The starting design is a 64-residue helical minibinder that rests its first, third and fourth helices against its target, a DinB family protein. The structures here are computed, so every effect on binding is a prediction rather than a measurement.

Target sequence: MPAPGVHTENEDVALFLGAQIGAIRNAAYGLTEAQARETPCRSTLSIGGLITHAIYVMEGRLRRDAEGTRTTELTPEGFARFAGSFALAEDDTLEAALQRFDAAAEAYLASVRSADPDATSIEPPAPWDGVLEDTPTKERFYLLHHIEELARHAGHADIIREQIDGADGASLAAASEGRPANDFVKPWSPPG

Starting binder sequence: SYQSFRALLLKLRELVGEAKNAEEFRQKLSGLPSPAVGNFVAALIKAFGMKDLAEFYEWFKKNS

The binder's Phe5 and Leu8, on helix 1, and Phe40, on helix 3, gather around the target's Trp128. Its Phe48, on helix 3, and Trp59, on helix 4, cover the target's Pro76 and Phe79. Each mutant is built on the current lead, the best design so far, and compared with it.

The first mutant is Phe48Ile, which replaces a ring lying against the target's Leu74, Thr75, Pro76 and Phe79. If this edit is made, binding is likely to be poorer, so Phe48 stays. The mutant cannot be placed reliably on the target, leaving no contacts to explain the loss.

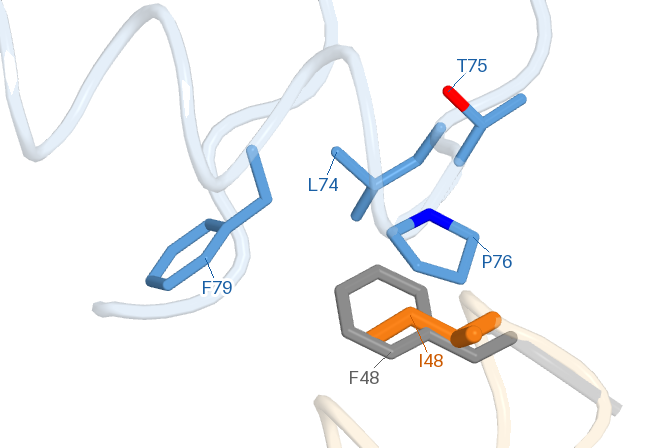
Phe48Ile overlaid on the earlier pose, with the old side chain gray, the new one orange, and the target's Leu74, Thr75, Pro76 and Phe79 blue. Throughout, dashed lines are the polar contacts of just the one model drawn; the text follows the consensus of the predictions, so the two can differ.

Trp59Val changes the binder residue covering the target's Pro76 and Phe79. This mutant is predicted to bind worse and is set aside. Its placement is also uncertain, though valine may simply be too short to stand in for a ring.

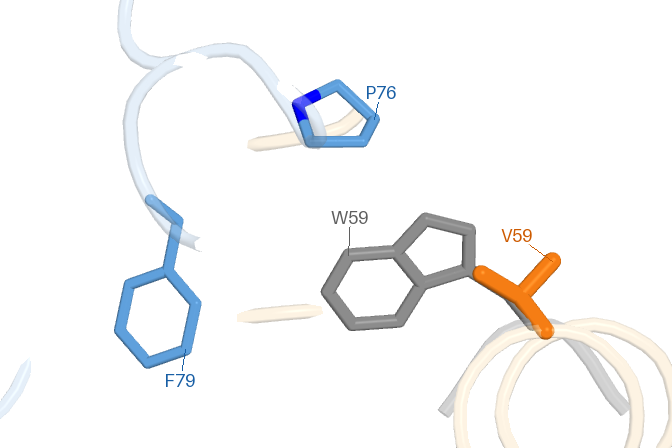
Trp59Val overlaid on the earlier pose, beside the target's Pro76 and Phe79.

Phe5Ser replaces a helix 1 ring touching the target's Phe79, Phe82, Ala83, Phe86 and Trp128. The edit leaves predicted binding about as it is, and the lead stands. Serine touches only Trp128, but the binder's Leu9 now meets target Phe79, and its Arg13 hydrogen-bonds to the backbone of target Ala83, perhaps compensating.

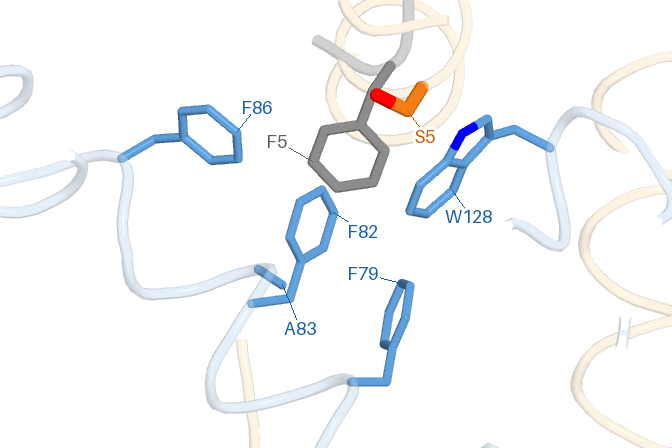
Phe5Ser among the target's Phe79, Phe82, Ala83, Phe86 and Trp128.

Phe40Val alters a helix 3 residue that contacts the target's Phe79, Pro127 and Trp128. With this edit, binding is likely to be far better, and the mutant becomes the current lead. Valine gives up Phe79 but keeps Pro127 and Trp128. The binder's Ala43 now reaches target Pro127, while its Ser4 meets target Trp128 and hydrogen-bonds to Asp129. A smaller hydrophobic side chain plausibly lets both helices settle against this patch.

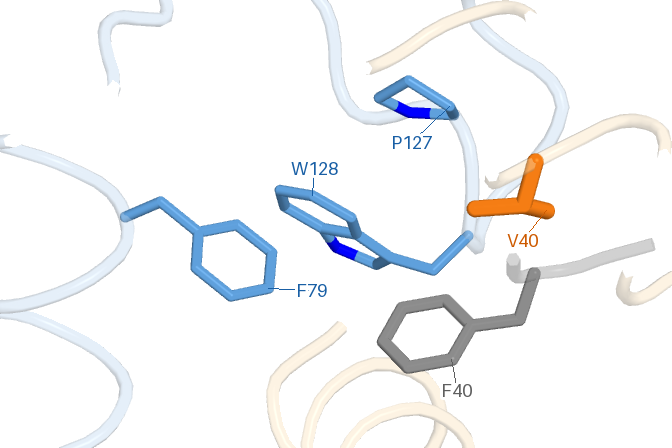
Phe40Val beside the target's Phe79, Pro127 and Trp128.

The next mutant pairs Tyr2Ser with Phe48Ile. Tyr2, on helix 1, touches the target's Phe86, His153 and His156, while Phe48 covers the target's Leu74 to Pro76 and Phe79. The pair is predicted to bind far worse and is dropped. Ser2 trades the ring's packing for a hydrogen bond to target Glu149, and Ile48 loses Phe79. Phe48Ile was unfavorable alone and probably contributes, but the serine's share is unknown.

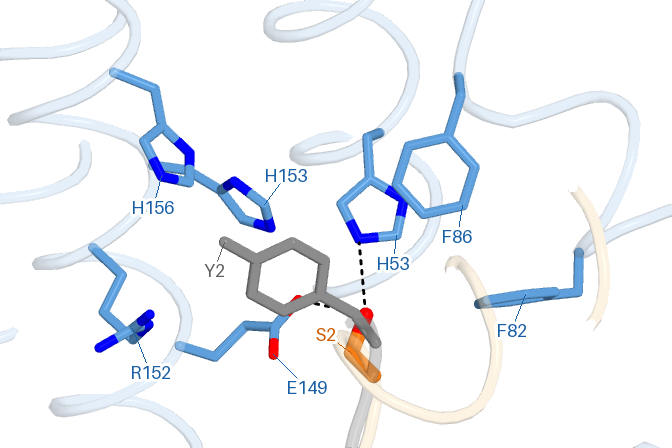
Tyr2Ser near the target's His53, Phe86, Glu149, His153 and His156.

Arg6Met replaces a helix 1 arginine that hydrogen-bonds to the target's Thr44 and leans on its Leu45 and Phe86. Modelled binding stays much the same, so Arg6 remains. Methionine keeps only Phe86, which the binder's Phe5 stops touching. The bond to Thr44 appears dispensable.

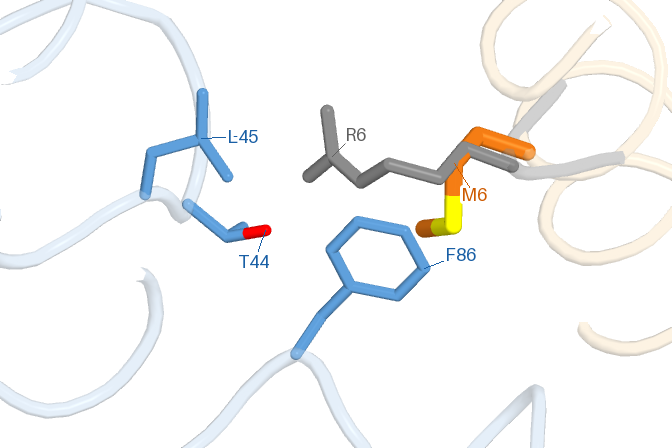
Arg6Met beside the target's Thr44, Leu45 and Phe86.

Tyr2Glu puts an acid in place of the ring against the target's Phe86, His153 and His156. If this edit is made, binding is likely to be better, and it joins Val40 in the current lead. Glu2 hydrogen-bonds to the target's His53 and His153 and lies against its Phe82, Phe86 and Glu149. Histidines are good partners for a carboxylate, and these bonds seem to outweigh both the like charge of Glu149 and binder Phe5's lost contact with target Ala83 and Phe86.

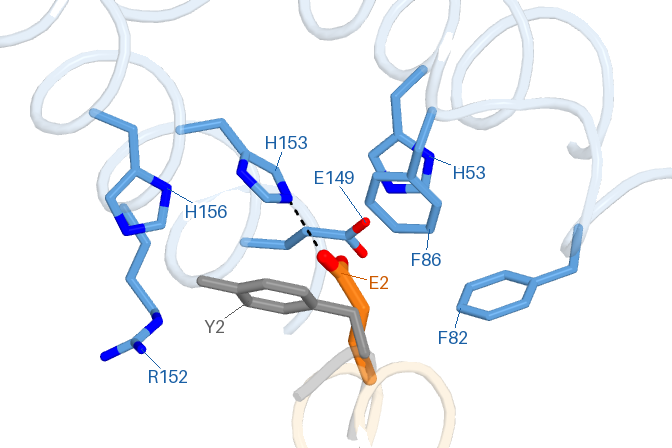
Tyr2Glu among the target's His53, Phe82, Phe86, Glu149, His153 and His156.

Gln3Ser shortens a helix 1 side chain resting on the target's Arg152. This mutant is expected to bind about the same and is not kept. Serine only grazes the arginine, suggesting that this contact contributes little.

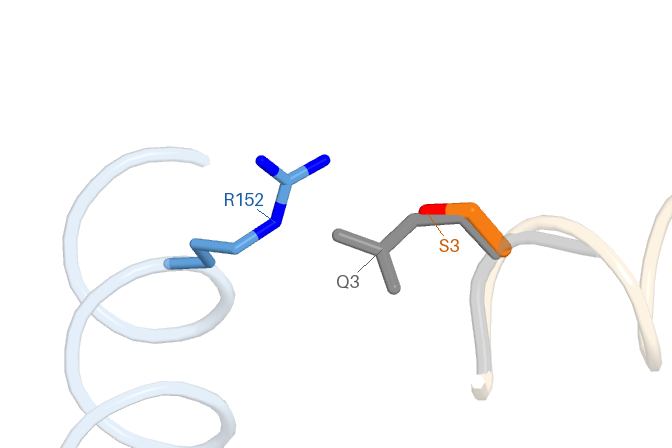
Gln3Ser beside the target's Arg152.

Arg6Gly and Trp59Tyr come together, changing the binder's contacts with target Thr44, Leu45 and Phe86 and with target Pro76 and Phe79, respectively. They greatly weaken predicted binding, and neither is kept. Gly6 scarcely reaches Phe86, while Tyr59 keeps Pro76, loses Phe79 and hydrogen-bonds to the backbone of target Glu77. The binder shifts, gaining contacts through its Leu9 and Leu10 but losing the bonds from its Ser1 to target Asp129 and its Glu2 to target His53. Glycine may loosen helix 1, though neither edit is tested alone.

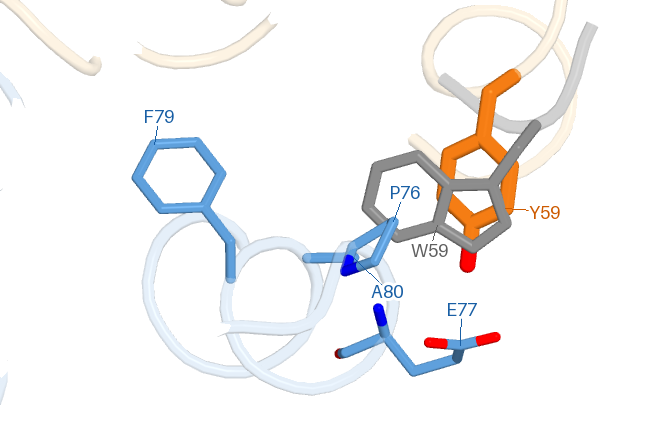
Trp59Tyr near the target's Pro76, Glu77, Phe79 and Ala80.

Trp59Phe puts a smaller ring where tryptophan meets the target's Pro76 and Phe79. Binding is likely to be comparable, and the lead is unchanged. Phenylalanine preserves those contacts, and the binder's Asn63 settles against target Ala80. Set beside the valine result, this suggests that an aromatic face matters more than tryptophan itself.

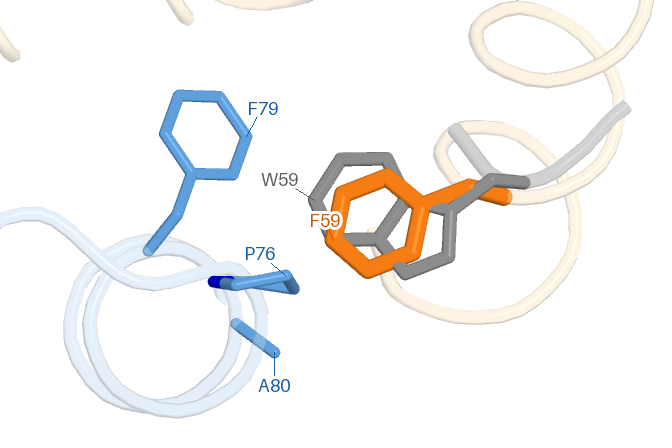
Trp59Phe beside the target's Pro76, Phe79 and Ala80.

Ser4Met replaces the helix 1 serine that touches the target's Trp128 and hydrogen-bonds to its Asp129. Here the prediction is about the same binding, so Ser4 stays. Methionine loses the bond but still lies against Trp128, where its greasy side chain may make up the difference.

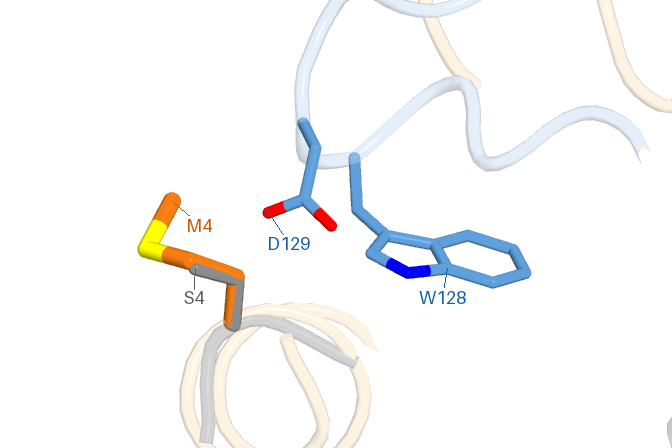
Ser4Met beside the target's Trp128 and Asp129.

Leu8Glu changes another helix 1 residue resting on the target's Trp128. The edit sharply weakens computed binding and is discarded. No dependable placement emerges, so the contacts offer no explanation, but burying a charge against tryptophan would plausibly be costly.

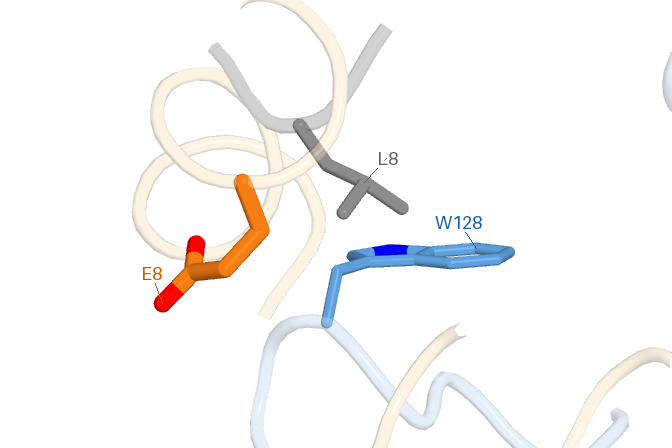
Leu8Glu overlaid on the earlier pose, beside the target's Trp128.

Trp59Tyr returns with Asn63Phe, both on helix 4, where Trp59 covers the target's Pro76 and Phe79 and Asn63 just brushes its Ala80. If both edits are made, binding is likely to be comparable, so neither is adopted. Tyr59 keeps the old packing and hydrogen-bonds to Pro76's backbone, while Phe63 spreads over target Phe79, Ala80 and Ala83. The binder's Phe5 and Leu9 gain contacts too, but its Glu2 draws away from target Phe82 and Glu149. Gains and losses may cancel.

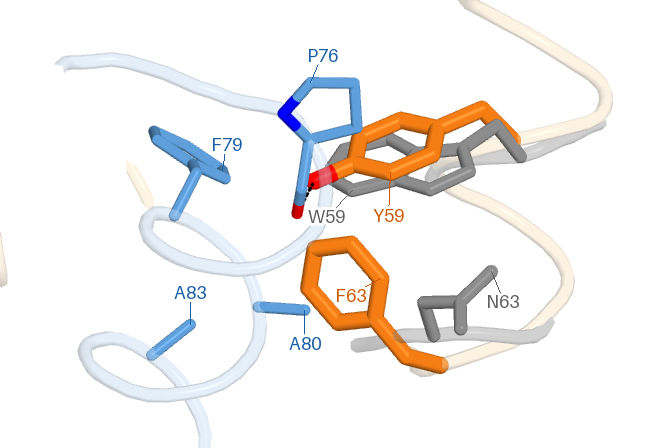
Trp59Tyr and Asn63Phe beside the target's Pro76, Phe79, Ala80 and Ala83.

Phe48Ser puts a small polar residue in place of the ring on the target's Leu74, Thr75, Pro76 and Phe79. This mutant is predicted to bind far worse, and Phe48 stays. Ser48 touches Pro76 and forms a backbone-to-backbone hydrogen bond with Leu74, while the binder's Phe5 reaches target Glu73. These additions apparently cannot replace the ring's broad coverage.

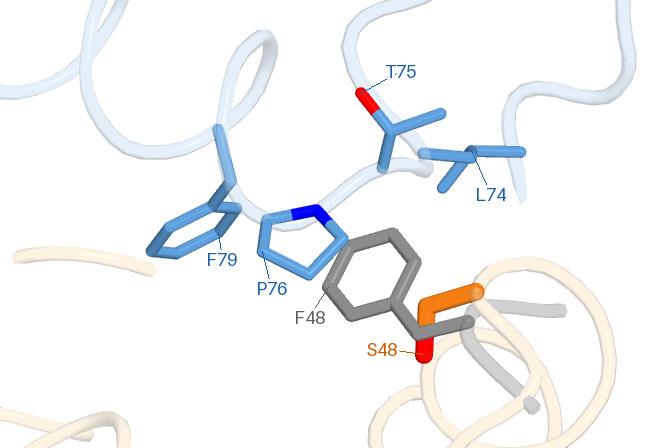
Phe48Ser beside the target's Leu74, Thr75, Pro76 and Phe79.

Asn63Glu adds a charge where the binder skims the target's Ala80. It leaves expected binding essentially as it is and is not carried forward. Glutamate also hardly meets Ala80, which suggests a peripheral position. Elsewhere, the binder's Phe5 regains target Ala83 and Phe86, and its Glu2 loses packing against target Glu149.

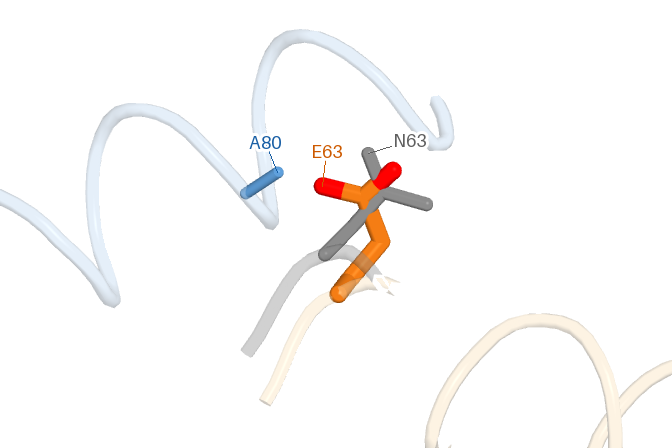
Asn63Glu beside the target's Ala80.

Phe5Gln is paired with Ala47Leu. In the current lead, Phe5 touches the target's Phe79, Phe82 and Trp128, and Ala47, on helix 3, touches target Leu74. With both edits, binding is likely to be better, and this mutant becomes the current lead. Gln5 keeps Phe82 and Trp128, Leu47 switches to target Pro125 and Pro127, and the binder's Leu44 leaves target Leu74 and Phe79. Leucine may suit the nonpolar proline rings while glutamine preserves enough packing, but neither edit can be credited separately.

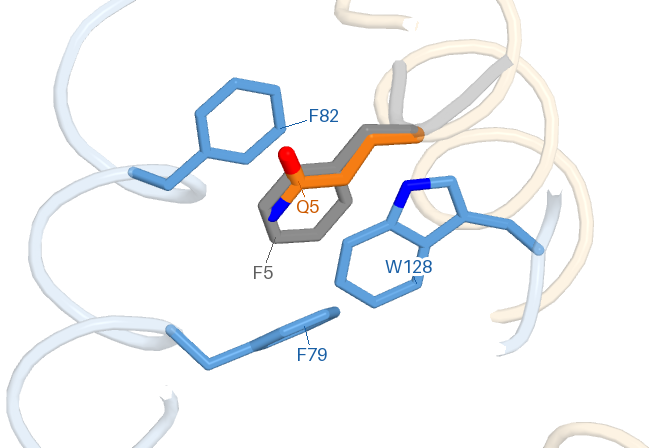
Phe5Gln beside the target's Phe79, Phe82 and Trp128.

That mutant is the best design overall. It carries Tyr2Glu, Phe5Gln, Phe40Val and Ala47Leu, has a confidently modelled interface, and is predicted to bind far better than the start.

Final binder sequence: SEQSQRALLLKLRELVGEAKNAEEFRQKLSGLPSPAVGNVVAALIKLFGMKDLAEFYEWFKKNS

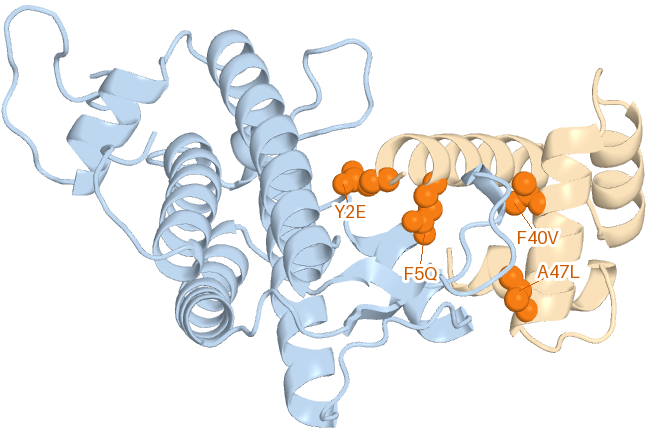
The final complex, with the target pale blue, the binder pale orange, and side chains that differ from the start as orange spheres.

For this target, the predictions favor hydrophobic side chains sized to each patch. Over the target's Pro76 and Phe79, that means aromatic rings: phenylalanine at binder position 48, and tryptophan or phenylalanine at 59. Around the target's Pro127 and Trp128, it means a compact valine at binder position 40 and leucine at 8. They also favor glutamate at binder position 2, bonding to the target's His53 and His153, and the binder's Gln5 and Leu47 as a pair.

Binder positions 3, 4, 6 and 63 tolerate the single edits tried, with no clear predicted gain. The predictions argue against a bulky ring at 40, an acid at 8, losing the ring at 48 or 59, and combining glycine at 6 with tyrosine at 59.